# Fitting a nanobody to a BetR domain

A surface that mixes oily side chains with charged ones sets a binder two tasks: it must cover the nonpolar groups closely, and it must leave each charge either a polar partner or access to water. This site on a BetR domain protein from Mammaliicoccus is such a surface, spread across helices and loops. Structures and binding outcomes here are in silico predictions, drawn from a model's assessment of the interface rather than from measurement.

Target: MHPNKLKSQMALKEISVNELLDLINKKGIKMSRNSFYRRMNKVHEFDRAEILAIVDTLKLSEKEMLDIFFKQ

Starting nanobody: QVQLQESGGGLVQPGGSLRLSCAASGYSNYIAIMNWVRQAPGEGREWVSGISELFNSTYYADSVKGRFTIARDNVKNTLYLLMDSLKSDDTAVYYCARYDIGRFNSGDFDYWGQGTQVTVSS

Residues are numbered sequentially along each chain, not by an antibody scheme. Every mutation is made in the nanobody's working design, meaning the best sequence so far.

## Y99F

In CDR3, Y99 rests against target F70 and K71 and hydrogen-bonds to the K71 backbone. When Y99F is introduced, predicted binding holds about steady. Phenylalanine keeps only the F70 contact, suggesting that the hydroxyl and the K71 interactions add little. The working design retains tyrosine.

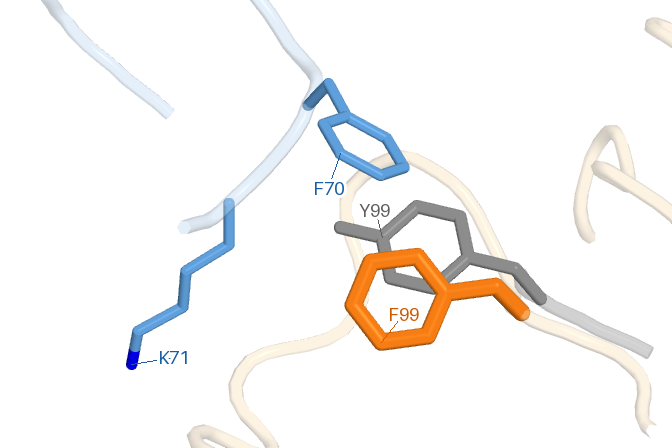
Y99F is shown with the old side chain in gray, the new one in orange, and target F70 and K71 in blue. Only one of the repeated predictions is pictured each time, with dashes for its possible hydrogen bonds; the description keeps to bonds found in a majority of the models.

## L54V

L54, in CDR2, touches L52 and M65 on the target's helices. Predicted affinity after L54V improves. Valine contacts only L52 in this model, so the contacts do not explain the gain, although a shorter side chain may fit with less strain. L54V is carried forward.

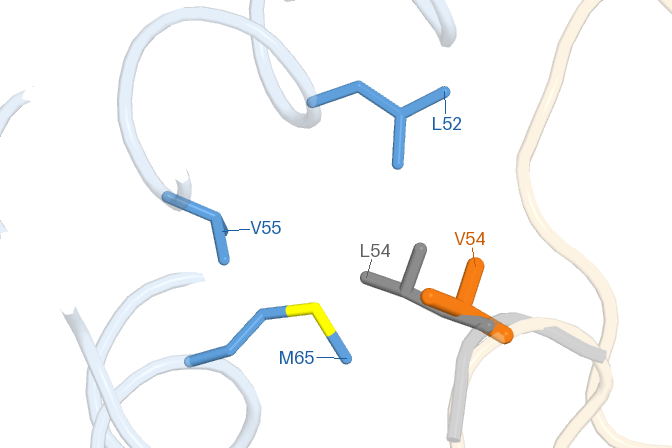
L54V is shown beside target L52, V55 and M65.

## F104Y

F104 in CDR3 lies along target K42, V43, H44 and E45, with a backbone hydrogen bond to E45. Following F104Y, the complex shows greatly impaired predicted binding. The mutant has no reliably modelled pose, and the added hydroxyl may be hard to accommodate against this target loop. F104 stays.

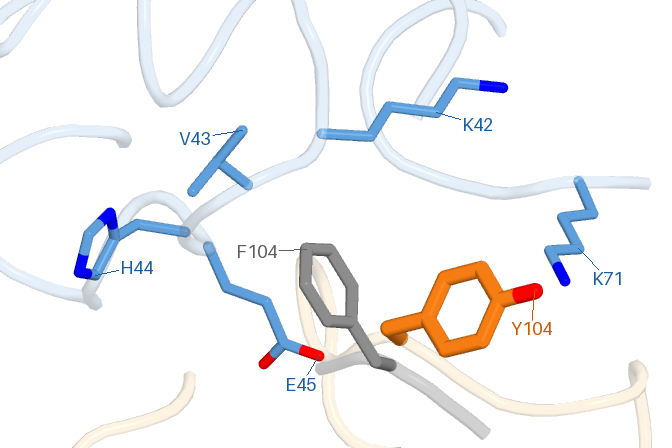
F104Y appears with target K42, V43, H44, E45 and K71.

## Y30R

Y30 in CDR1 both leans on target E45 and hydrogen-bonds to it. When Y30R is introduced, predicted binding declines sharply, and the nanobody's placement becomes uncertain. Arginine could in principle pair with glutamate, but its flexible chain probably cannot replace a ring that packs while holding a polar group in position. Y30 is retained.

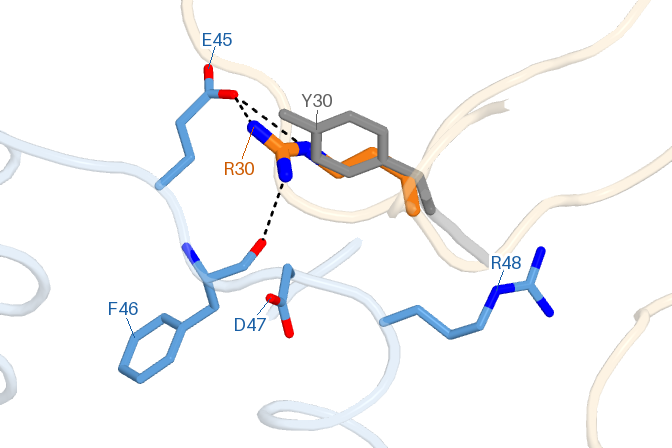
Y30R is drawn with target E45, F46, D47 and R48.

## E53Y

E53 in CDR2 forms a salt bridge with target R48. Computed affinity after E53Y is much reduced. No dependable complex emerges, plausibly because neutral tyrosine is bulkier and cannot balance the arginine's charge. The glutamate stays.

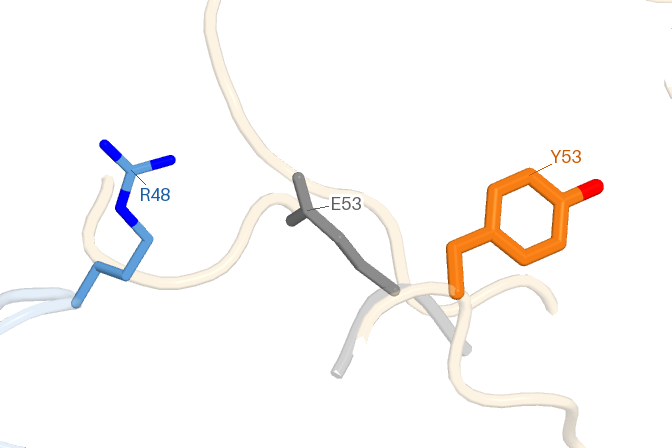
E53Y is shown beside target R48.

## F104K

The CDR3 ring of F104 covers the target loop from K42 to E45. Following F104K, modelled binding is severely impaired, with no well-defined pose. Lysine lacks a flat packing surface, and any attraction to target E45 may be offset by repulsion from K42. The working design keeps phenylalanine.

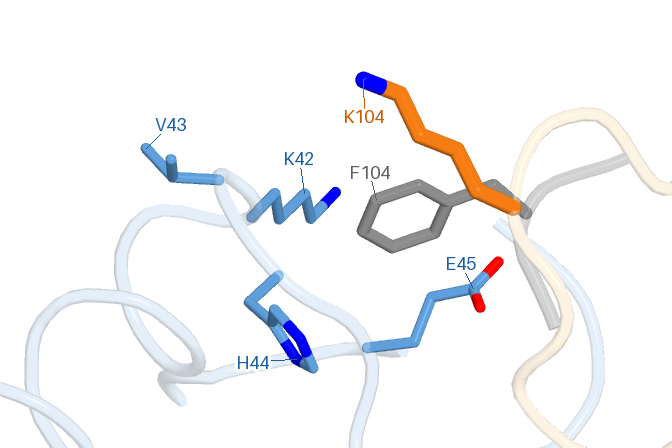
The F104K mutant is laid onto the earlier design's pose, with target K42, V43, H44 and E45.

## V54W

V54 in CDR2 sits against target L52. When V54W is introduced, predicted binding falls steeply, and the new contacts cannot be assigned with confidence. Valine ranks above leucine and far above tryptophan, a trend that suggests limited room beside the target helices. V54 remains.

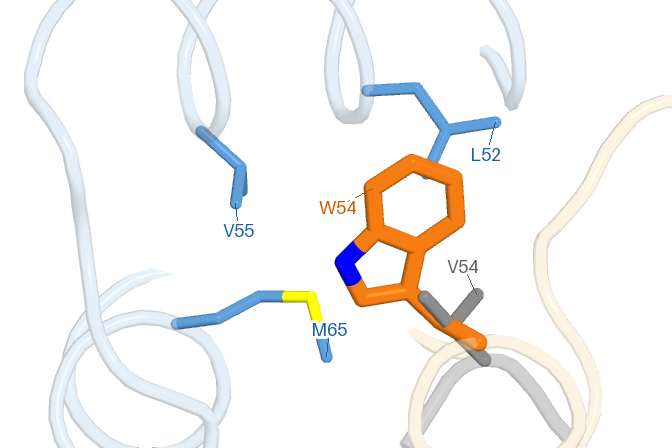
V54W appears with target L52, V55 and M65.

## R103S

R103 in CDR3 only grazes target E45. Expected affinity after R103S is greatly reduced, and the binding geometry is unresolved. So slight a contact does not explain the loss. Arginine may support the shape of CDR3 or supply longer-range electrostatic attraction, and it is kept.

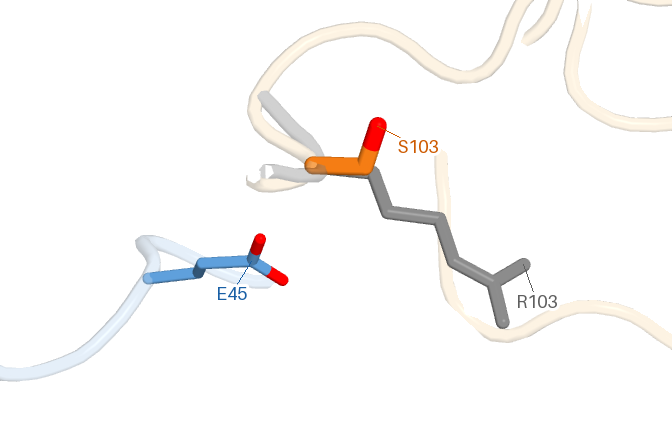
R103S is drawn near target E45.

## I31D

I31 in CDR1 nestles among R48, I51 and L52 on a target helix. Following I31D, the complex shows far weaker predicted binding and has no trustworthy pose. Aspartate might attract R48, but burying a carboxylate beside two aliphatic side chains probably costs too much in lost hydration. I31 stays.

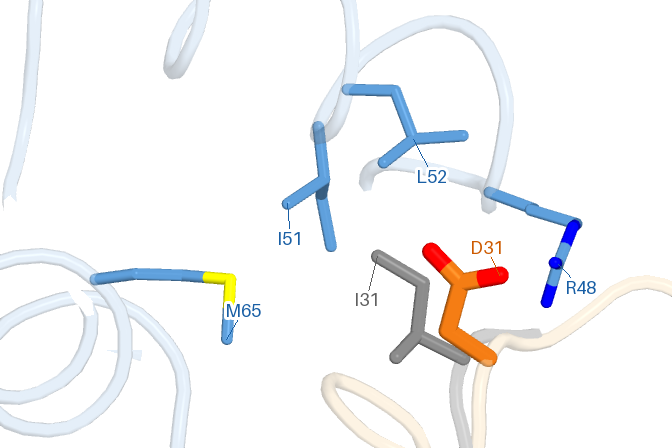
The I31D mutant is overlaid on the earlier design's pose, with target R48, I51, L52 and M65.

## I31R

The same CDR1 isoleucine, in contact with target R48, I51 and L52, is now exchanged for a positive residue. When I31R is introduced, computed binding declines drastically, and no orientation is convincing. Repulsion from R48 may contribute, but losses with both charges point to a need for nonpolar packing. Isoleucine is retained.

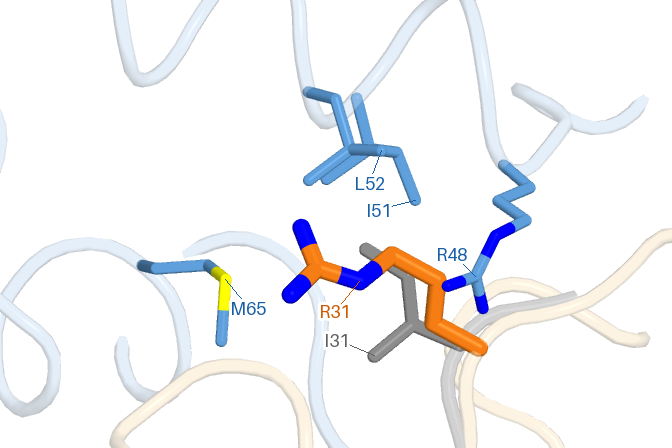
The I31R mutant is superimposed on the earlier design's pose, with target R48, I51, L52 and M65.

## S52T

The nanobody's S52, in CDR2, hydrogen-bonds to target E62. Predicted affinity after S52T improves. Threonine preserves that bond and also packs against E62. Its extra methyl group probably adds contact surface and may help orient the hydroxyl. The working design becomes S52T+L54V.

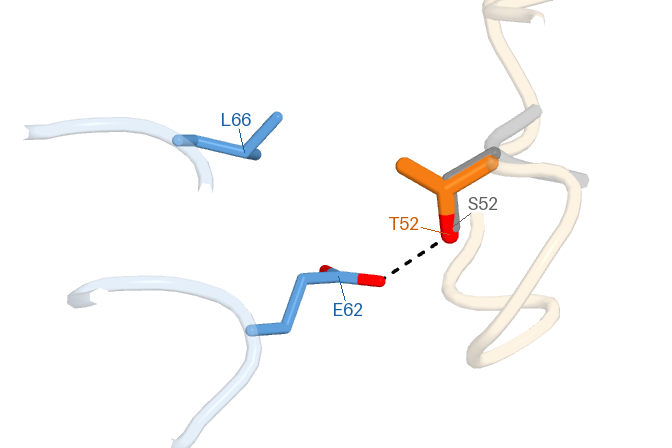
S52T is shown with target E62 and L66.

## I31M

In CDR1, I31 presents a branched hydrocarbon to target R48, I51 and L52. Following I31M, predicted binding is strongly impaired, and the pose is uncertain. Methionine is also nonpolar, so hydrophobicity alone appears insufficient. Together with the charged mutants, this suggests that the helix suits isoleucine's compact shape. I31M is set aside.

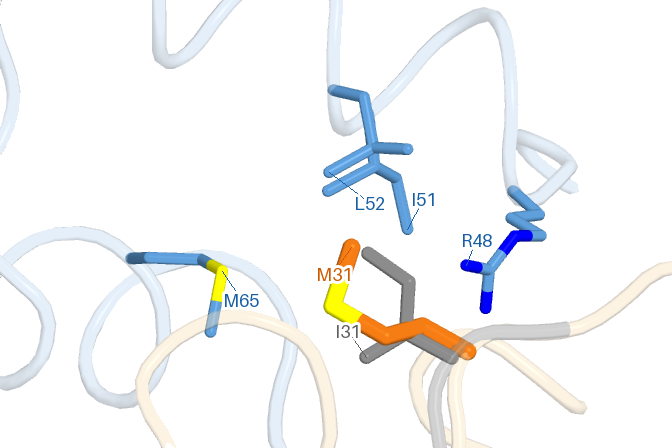
I31M appears beside target R48, I51, L52 and M65.

## I101D

I101 in CDR3 lies against the rings of target F69 and F70. When I101D is introduced, modelled binding drops sharply, leaving no reliable picture of the complex. These aromatic rings probably offer a carboxylate little in exchange for the water it must shed. I101 is kept.

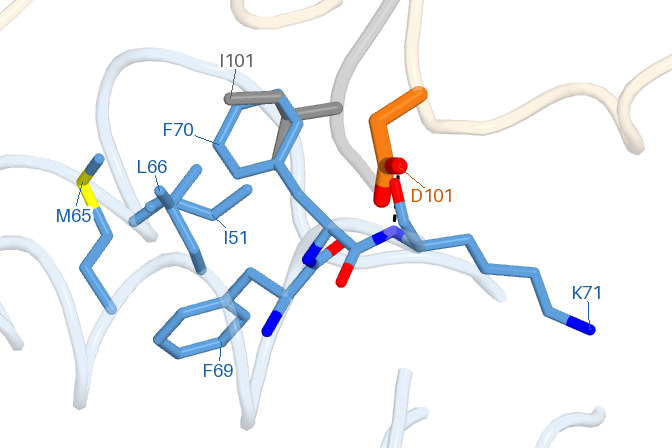
I101D is drawn with target I51, M65, L66, F69, F70 and K71.

## I33W

I33 in CDR1 contacts target F70. Computed affinity after I33W improves. Tryptophan reaches both L66 and F70, and the nanobody's I101 also gains contact with L66. The broad indole probably fills space that isoleucine leaves open over this hydrophobic patch. The working design becomes I33W+S52T+L54V.

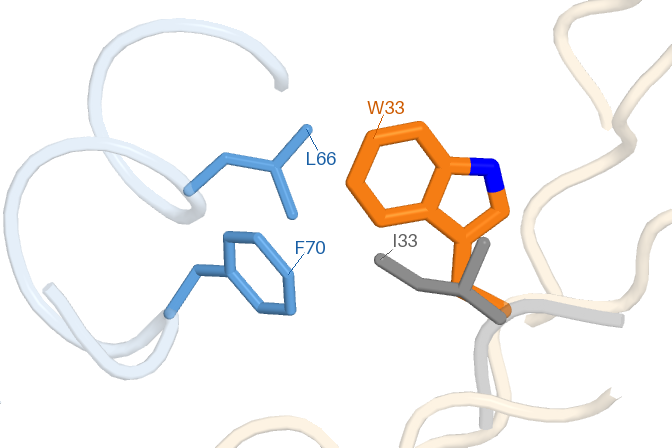
I33W is shown beside target L66 and F70.

## F55L

F55 in CDR2 spans target V55, S61, E62 and M65. Following F55L, the complex shows much poorer predicted binding and cannot be modelled with confidence. Leucine preserves nonpolar character but probably lacks the reach and flat face needed to bridge these residues. The ring stays.

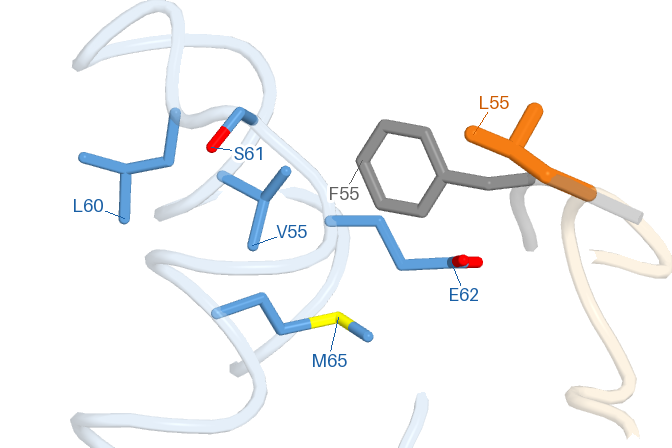
F55L appears with target V55, L60, S61, E62 and M65.

## Y30A

Y30 in CDR1 supplies packing and a hydrogen bond to target E45. When Y30A is introduced, predicted binding declines steeply, with no settled pose. Alanine has neither ring nor hydroxyl. Since arginine also fares badly, tyrosine's combination of the two seems important, and it is retained.

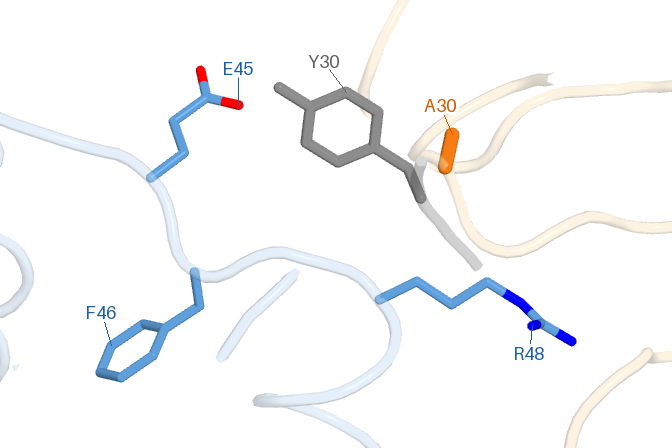
Y30A is drawn with target E45, F46 and R48.

## S57I

S57 in CDR2 hydrogen-bonds to target E62. Expected affinity after S57I is far lower, and the mutant's placement is doubtful. Isoleucine's side chain cannot donate that bond, and its bulk may crowd the carboxylate. The working design keeps serine.

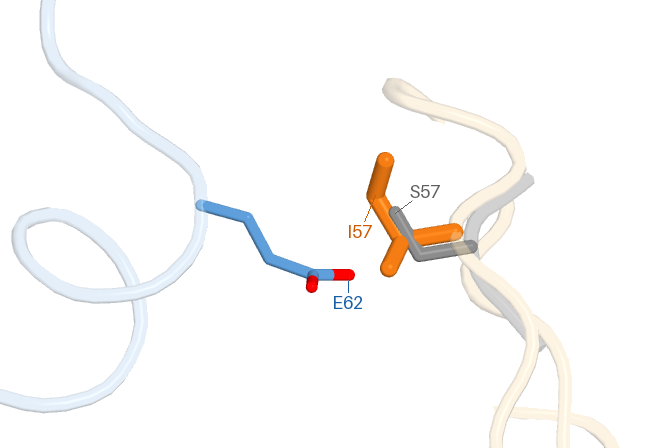
S57I is shown beside target E62.

## F104Y in the I33W+S52T+L54V background

In this background, F104 of CDR3 touches target K42, H44 and E45 and has a backbone hydrogen bond to E45. Following F104Y, predicted binding is impaired, though the drop is smaller than before.

Tyrosine retains the E45 interactions and K42 packing, and it adds hydrogen bonds to the backbone of K42 and H44. However, it loses packing against H44. The new bonds may not repay that loss and the cost of dehydrating the hydroxyl, since a hydrogen bond at an interface usually replaces one already made with water. F104 stays.

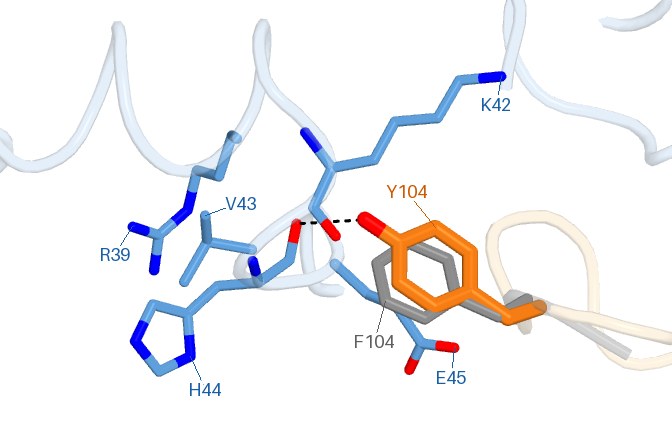
F104Y appears with target R39, K42, V43, H44 and E45.

## E53Y in the I33W+S52T+L54V background

E53 in CDR2 still makes its salt bridge to target R48. When E53Y is introduced here, computed binding again falls sharply, without a credible pose. The added packing from W33 and T52 apparently cannot make up for losing the charge pair. E53 is retained.

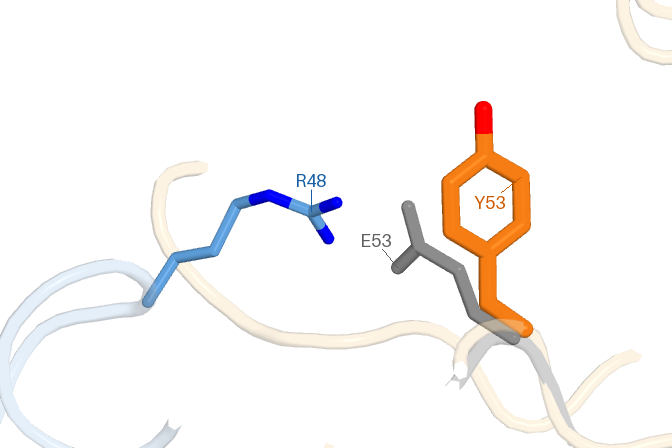
The E53Y mutant is laid onto the earlier design's pose beside target R48.

## I33W+S52T+L54V

The best design in the series is I33W+S52T+L54V. Its predicted binding is far better than that of the starting nanobody, and its interface is modelled with confidence.

Final nanobody: QVQLQESGGGLVQPGGSLRLSCAASGYSNYIAWMNWVRQAPGEGREWVSGITEVFNSTYYADSVKGRFTIARDNVKNTLYLLMDSLKSDDTAVYYCARYDIGRFNSGDFDYWGQGTQVTVSS

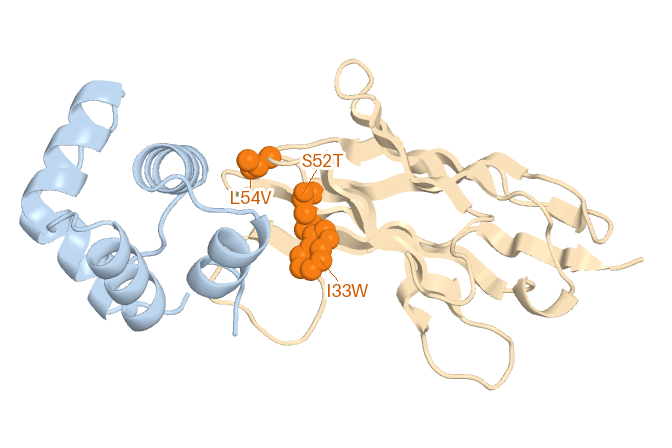
The whole final complex is shown with the target in pale blue, the nanobody in pale orange, and side chains that differ from the start as orange spheres.

## What the predictions favor at this site

Over the target's hydrophobic surface, the predictions favor nonpolar side chains sized to each position. The nanobody's branched I31 fits against target R48, I51 and L52, while its small V54 meets target L52 and M65 in the final model. Larger rings are preferred at nanobody W33, over target L66 and F70, and at nanobody F55, across target V55, S61, E62 and M65. In CDR3, I101 covers target L66 and F69, and F104 lays an unsubstituted ring along target K42, H44 and E45. Nanobody position 99 accepts either tyrosine or phenylalanine.

Around this packing, the favored design gives the target's charges specific partners. Target R48 pairs with the acidic E53, target E45 with the tyrosine Y30, and target E62 with the hydroxyls of T52, S57 and Y59. Backbone hydrogen bonds also join nanobody N29 to target R48 and nanobody G102 to target F69, although no mutant tests N29, Y59 or G102.

The predictions disfavor charge in place of the nanobody's nonpolar residues at 31, 101 and 104, bulk at 54, loss of the polar partners at 30, 53 and 57, and serine in place of R103. Even the conservative mutations I31M, F55L and F104Y lower predicted affinity, so the binder they favor matches this surface in shape as well as in chemical class.